# Editing a nanobody against a Bacteroidota RING-type domain protein

The surface covered by the nanobody ran from an acidic loop, across a helical stretch mixing carboxylates with aromatic and aliphatic side chains, to a set of strands bearing a hydrophobic patch and an exposed lysine. It belonged to a RING-type domain-containing protein from Bacteroidota. All structures and binding effects described here were predicted, and nothing was measured.

Target sequence: MSQKFVECGQHGKQEMALICTHLAHSVSGDTPLGFHEHDEGDMGRPDAWCDQCNMVLDKAETEDELDEWFTSCDHKIVCVNCWDEVKIQNINTSDE

Starting nanobody (VHH): QVQLQESGGGLVQAGGSLRLSCAASGNIASILITGWYRQAPGKERELVASIYFDYNTKYADSVKGRFTISRDNAKNTVYLQMNSLKPEDTAVYYCAAERRRYSKSYYYSAKSEYYWGQGTQVTVSS

Residues are numbered sequentially along each chain, without an antibody numbering scheme. At the start, the binder's CDR1 lay against the target's D67, F70, L18 and K4, while CDR2 covered target M16, L18, H75 and I77. The long CDR3 supplied salt bridges and reached across the helical region. Each candidate was built on the baseline, the best design up to that point, and compared with it. Edits always refer to binder residues.

## D54->N and R100->V

With D54->N in CDR2 and R100->V in CDR3, the candidate ranked lower. Binder R100 had packed on the target's D47 and F70 and formed a salt bridge with D47, which the short, uncharged valine only grazed. N54 settled closer to target I77 and CDR3 gained contacts with target E40, but these apparently did not make up for the arginine.

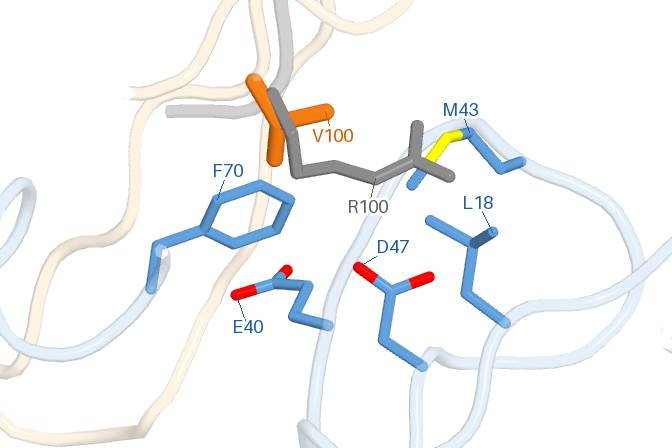
R100->V near target D47 and F70, with the old side chain gray, the new one orange and target residues blue. These views use one predicted model apiece and draw its polar contacts as dashes; the discussion ignores those that don't recur across predictions.

## A29->D, L32->K, D54->T and K104->P

Predicted binding was sharply reduced by A29->D, L32->K, D54->T and K104->P. No reliable pose emerged, so only the old contacts offered clues. Binder L32 had rested on the hydrophobic target residues L18 and F70, an awkward setting for a charge. Binder K104 had hydrogen-bonded to the target backbone at L57, D58 and A60, which proline cannot do.

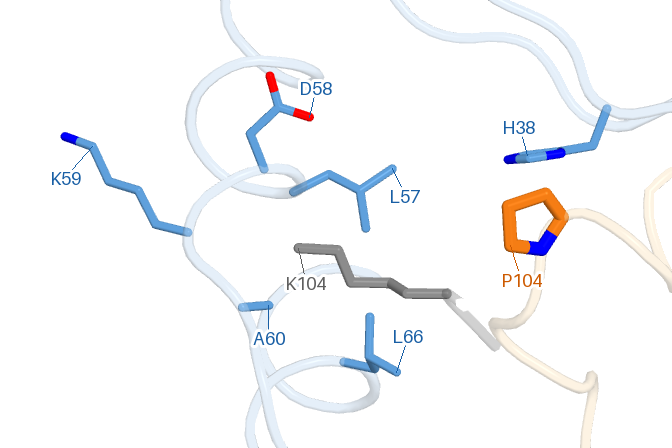
K104->P, overlaid on the baseline pose, near target L57, D58, A60 and L66.

## A29->F, I33->E, F53->I and S109->Y

The candidate carrying A29->F, I33->E, F53->I and S109->Y ranked higher and became the baseline. Where I33 had simply packed on the target's K4, E33 answered its charge with a salt bridge. F29 and Y109 replaced glancing contacts, packing on target D67 and E40 respectively, and the F29 backbone hydrogen-bonded to target T71.

Position 53 traded target L18, H75 and I77 for F70, while binder L32 loosened its hold on L18 and F70. Binder D54 now packed on target K76 and hydrogen-bonded to the I77 backbone. The new charge pair was an appealing explanation, but no edit was tested alone.

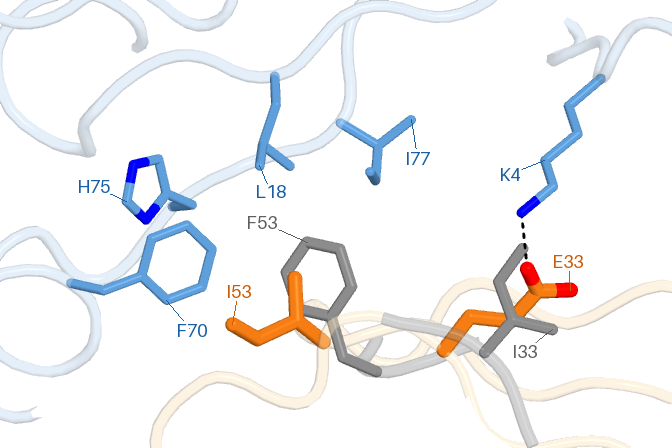
F53->I and I33->E with target K4, L18, F70, H75 and I77.

## K104->L and Y108->W

Two CDR3 edits, K104->L and Y108->W, reduced predicted binding. Leucine packed on target T62, E63 and L66 but had no amino group to maintain the lysine's backbone hydrogen bonds. Tryptophan reached target W49, yet gave up the tyrosine's hydrogen bonds to D58 and the D39 backbone. Added packing seemed a poor exchange for these polar contacts.

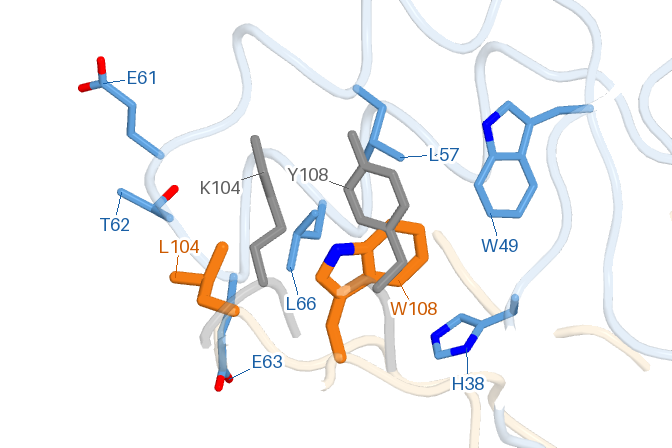
Y108->W and K104->L among target H38, W49, L57, E63 and L66.

## N27->R, Y102->R, K104->N and Y109->A

After N27->R, Y102->R, K104->N and Y109->A, the design ranked far lower and its pose shifted. Binder Y102 had nestled among target H38, D47, W49, L66, W69 and F70, hydrogen-bonding to D47. Arginine kept only L66, and N104 lost the lysine's hydrogen bonds. R27 formed salt bridges with target E63, D64 and D67, and A109 moved onto D47 and W49, but neither appeared to replace the lost CDR3 anchors.

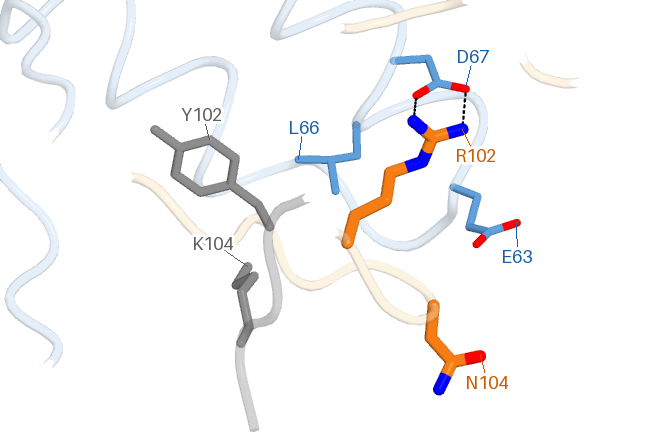
Y102->R and K104->N near target E63, L66 and D67, with the old binder overlaid on the new pose.

## R100->P, R101->K, Y108->H and Y109->W

The set R100->P, R101->K, Y108->H and Y109->W ranked much lower. The binder's salt bridges from position 100 to target D47 and from 101 to target E63 both disappeared. In a shifted pose, H108 left target H38, D39, L57 and D58 for M43, R45 and P46, while W109 left E40 for K4, M16, L18 and D47. These new contacts looked more like a displaced loop than a better fit.

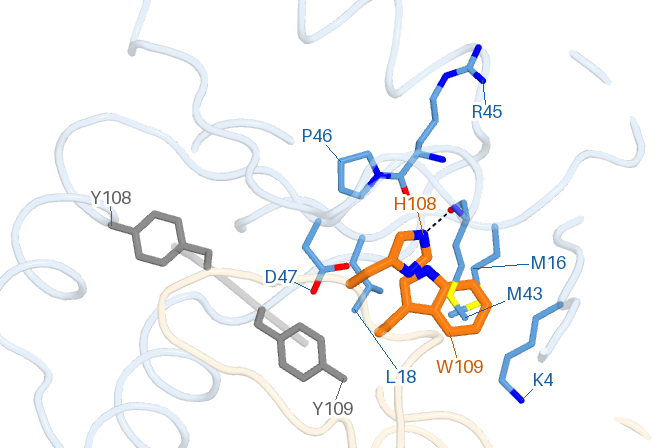
Y108->H and Y109->W near target M16, L18, M43, P46 and D47, with the old binder overlaid on the new pose.

## N27->L, E98->Y, S103->G and Y109->K

Combining N27->L, E98->Y, S103->G and Y109->K greatly reduced predicted binding and left the placement uncertain. Binder N27 and S103 had been peripheral, whereas E98 had paired with target K4 and Y109 had packed on target E40. Removing that charge pair and ring may have mattered, and a lysine near the acidic loop did not rescue the combination.

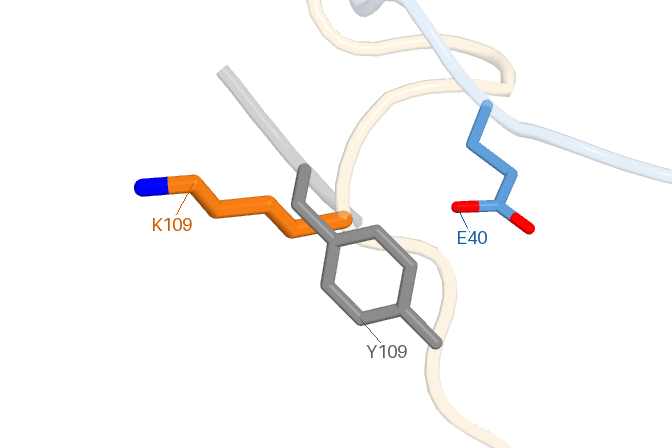
Y109->K beside target E40, overlaid on the baseline pose.

## N27->H, L32->W, Y102->W and K104->W

The substitutions N27->H, L32->W, Y102->W and K104->W ranked far below the baseline, with no dependable pose. Although aromatic, tryptophan is wider than tyrosine and lacks its hydroxyl, so it may not have suited the site around target D47, W49 and W69. At binder position 104 it also removed the amino group that had engaged the target backbone.

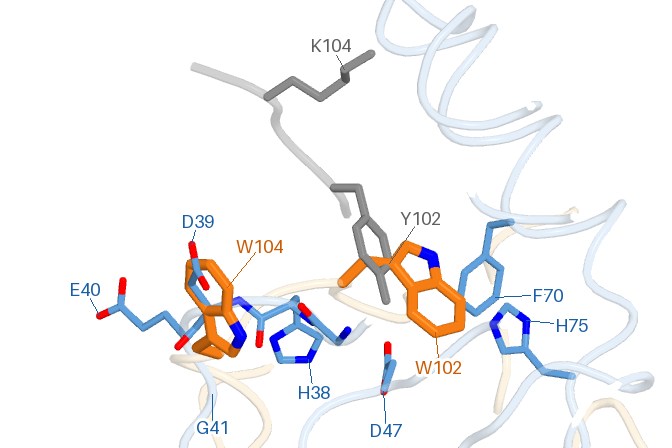
K104->W and Y102->W, overlaid on the baseline pose, near target H38, D39, E40, D47 and F70.

## I53->Y and Y107->I

Predicted binding was strongly reduced with I53->Y and Y107->I. Binder position 53 left target F70 to pack on H75 and hydrogen-bond to its backbone, while the neighbouring binder D54 lost target K76 and I77. In CDR3, I107 failed to keep the tyrosine's packing on target D39, and binder Y108 lost its backbone bond there. Either disturbance could have contributed.

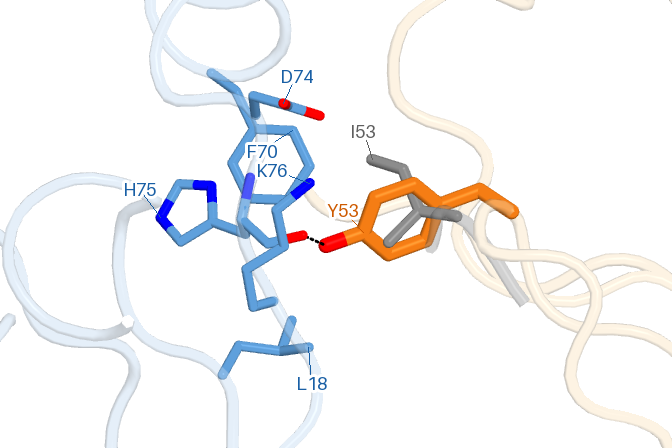
I53->Y near target L18, F70, H75 and K76.

## Y52->M and N56->W

The CDR2 pair Y52->M and N56->W ranked lower. Methionine packed on target M16 and I77 just as tyrosine had, and tryptophan reached target V6, whereas asparagine had only brushed I77. The contacts did not explain the drop.

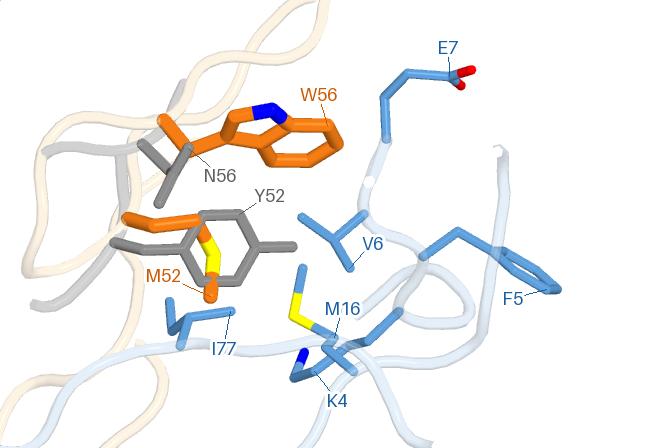
Y52->M and N56->W with target V6, M16 and I77.

## I53->L, S103->V and S112->I

Together, I53->L, S103->V and S112->I ranked far lower. Binder positions 103 and 112 stayed marginal to the interface, while L53 moved from target F70 to H75. As with tyrosine there, binder D54 lost target K76 and I77, and binder Y108 lost its backbone bond to target D39. Isoleucine's branching may have helped seat CDR2, though the other edits clouded that inference.

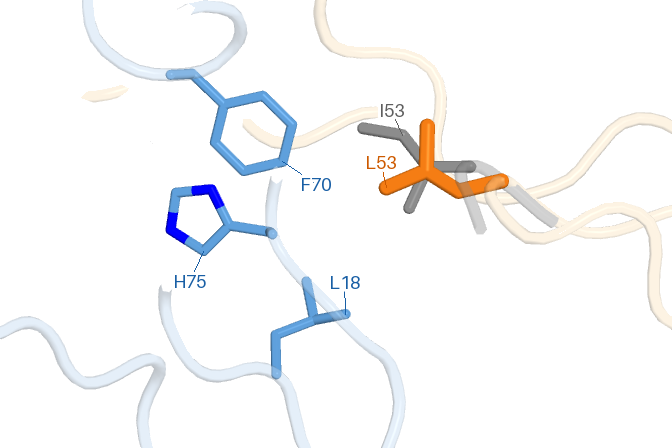
I53->L with target L18, F70 and H75.

## E33->D, R100->I and Y109->H

A large reduction in predicted binding followed E33->D, R100->I and Y109->H, and the complex could not be modelled with confidence. Isoleucine could not replace the arginine's salt bridge to target D47. The shorter aspartate may also have struggled to reach target K4, and histidine offered a smaller ring to target E40.

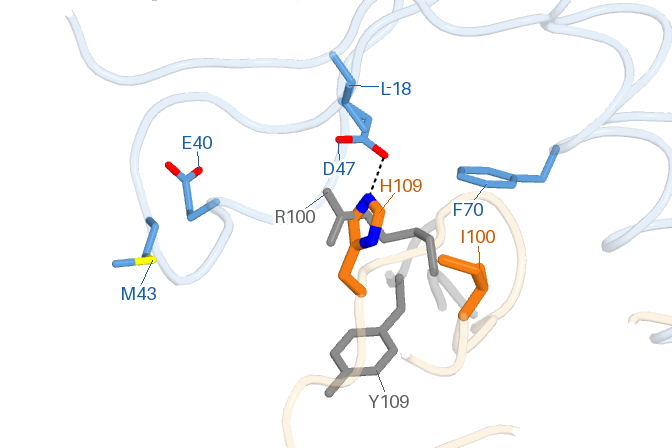
R100->I and Y109->H near target E40, M43, D47 and F70.

## S30->G and Y114->W

With S30->G in CDR1 and Y114->W in CDR3, the candidate ranked much lower. Glycine gave up the serine's hydrogen bond to target D67 and most of its contact with F70, while tryptophan packed on target M1. Binder F29, D54 and Y102 also lost contacts, with target T71, K76 and H38 respectively. The losses were scattered and could not be assigned to either edit.

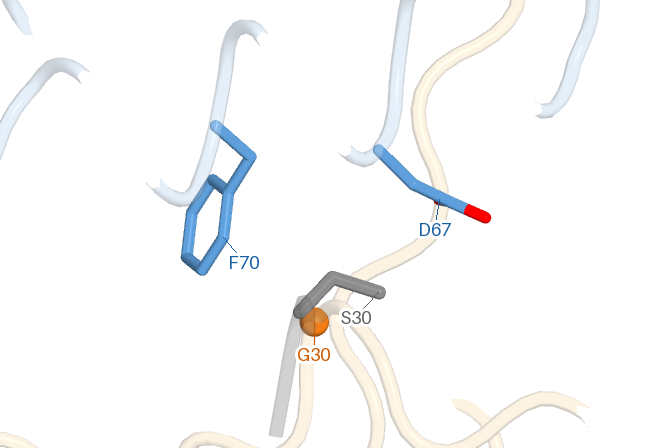
S30->G beside target D67 and F70.

## E98->D and Y107->A

Shortening two CDR3 side chains, E98->D and Y107->A, reduced predicted binding. D98 kept the salt bridge to target K4, and A107 still touched target D39. However, binder Y102 lost target H38 and binder Y108 lost its backbone bond to D39, suggesting that the ring at 107 had helped hold CDR3 against the acidic loop.

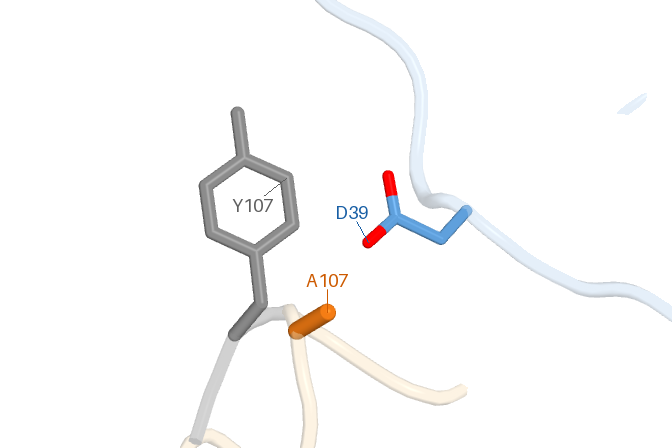
Y107->A beside target D39.

## R100->N and Y102->K

The candidate with R100->N and Y102->K ranked far lower and gave no trustworthy pose. Both original residues had bonded to target D47 and packed on F70. Lysine offered a positive charge nearby, but presumably could not stand in for a flat ring against target W49 and W69.

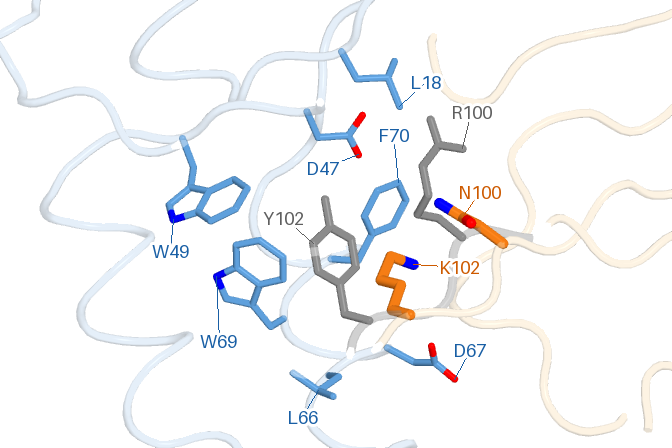
Y102->K and R100->N near target D47, W49, W69 and F70.

## R101->K, S103->Y and K104->M

Predicted binding was reduced by R101->K, S103->Y and K104->M. K101 preserved the salt bridge to target E63, and Y103 remained peripheral. M104 packed on target E61 and L66 but lost the backbone hydrogen bonds to L57, D58 and A60, and binder I53 slipped off target F70. Methionine approximates lysine's shape without its charged tip, which suggested that the tip mattered.

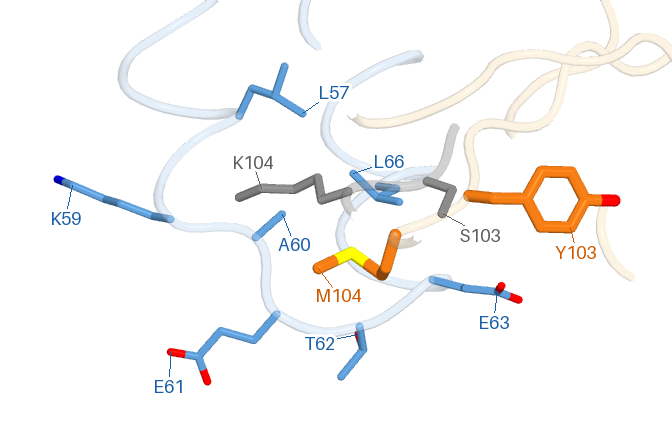
K104->M and S103->Y near target L57, A60, E61, E63 and L66.

## E33->D, R100->Q and Y102->I

Making E33->D, R100->Q and Y102->I left the design ranked far lower, without a well-defined pose. Glutamine lacked the charge that had paired with target D47, and isoleucine lacked both the tyrosine's ring and its hydroxyl. Since E33->D again accompanied the loss of binder R100, its own effect remained unknown.

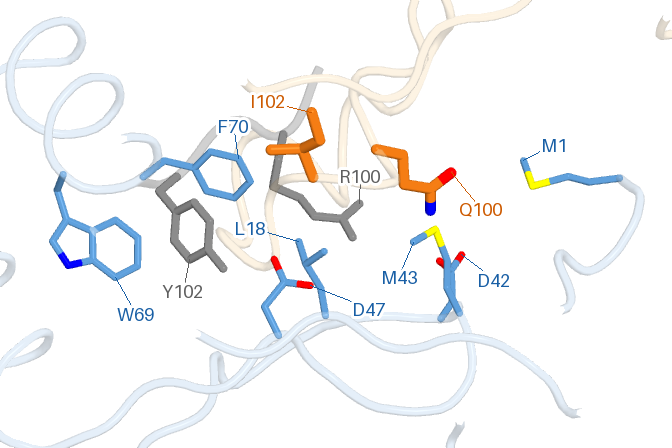
Y102->I and R100->Q, overlaid on the baseline pose, near target M43, D47, W69 and F70.

## F29->S and K58->L

Predicted binding was improved by F29->S and K58->L, and both were carried forward. Serine kept the packing on target D67 and the backbone bond to T71, so neither contact required a ring. Binder K58 had only skimmed target F5, whereas L58 packed on target K4. Removing a positive charge near that lysine may have eased repulsion.

The binder's framework Y37 gained a hydrogen bond to target K4, and binder I53 and Y107 gained packing on target H75 and E40 respectively. The improvement came despite binder E98 losing its salt bridge to K4.

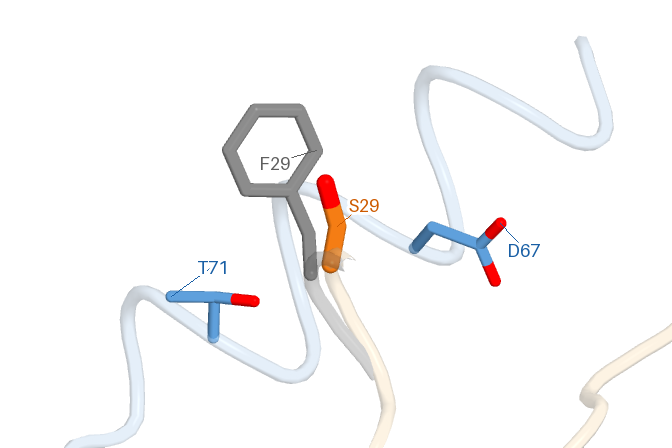
F29->S beside target D67 and T71.

## S30->G, L32->Y and Y114->S

The candidate combining S30->G, L32->Y and Y114->S ranked higher and replaced the baseline. Binder position 32 moved from target F70 onto M16 and L18, a hydrophobic patch suited to a broad ring. Binder Y52 gained a hydrogen bond to the target's F5 backbone, and binder L58 shifted from K4 to F5.

Glycine again lost the serine's bond to target D67, and position 114 made no lasting contact before or after. Since S30->G had also appeared in a much lower-ranked candidate, its effect seemed to depend on context. Y32 was a plausible source of the gain, but was not isolated.

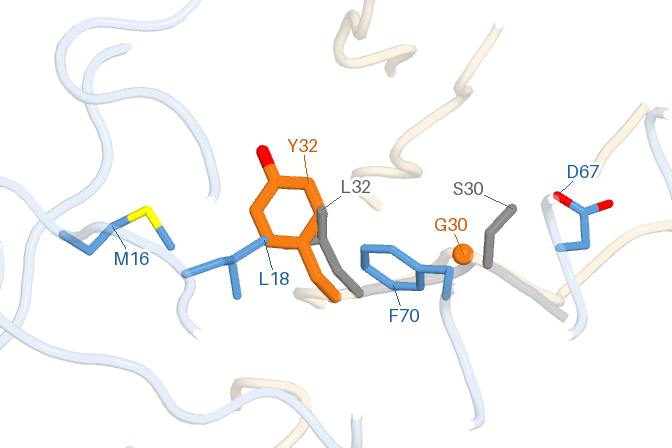
L32->Y and S30->G with target M16, L18, D67 and F70.

## The best design

That candidate was the best overall, ranking far higher than the start with a confidently predicted interface. It carried A29->S, S30->G, L32->Y, I33->E, F53->I, K58->L, S109->Y and Y114->S.

Final sequence: QVQLQESGGGLVQAGGSLRLSCAASGNISGIYETGWYRQAPGKERELVASIYIDYNTLYADSVKGRFTISRDNAKNTVYLQMNSLKPEDTAVYYCAAERRRYSKSYYYYAKSESYWGQGTQVTVSS

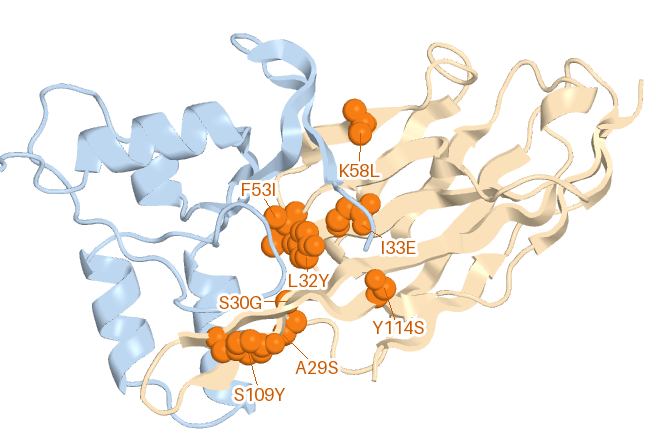
The whole final complex, with the target pale blue, the binder pale orange and side chains differing from the start as orange spheres.

## What this target wanted from a binder

The predictions favored keeping the CDR3 core: arginine at 100 to pair with target D47, tyrosine at 102 against target W49, W69 and F70, and lysine at 104 to hydrogen-bond to the target backbone at L57, D58 and A60. Every candidate that replaced one of these ranked lower, though always alongside other edits. Binder R99 paired with target D67, while tyrosines at 107 to 109 lined the target's H38 to E40 loop, supported by backbone hydrogen bonds.

On the strands, the predictions favored acidic partners for target K4, supplied in the best design by binder E33 and E98, and an uncharged side chain at 58. Tyrosines at binder positions 32 and 52 covered target M16, L18 and I77, with binder I53 on target H75 and binder D54 against K76 and I77.

The changes to avoid, on these predictions, were trading CDR3's salt bridges and hydrogen bonds for hydrophobic bulk, replacing its tyrosines, and loosening binder D54 or Y108 from the target backbone.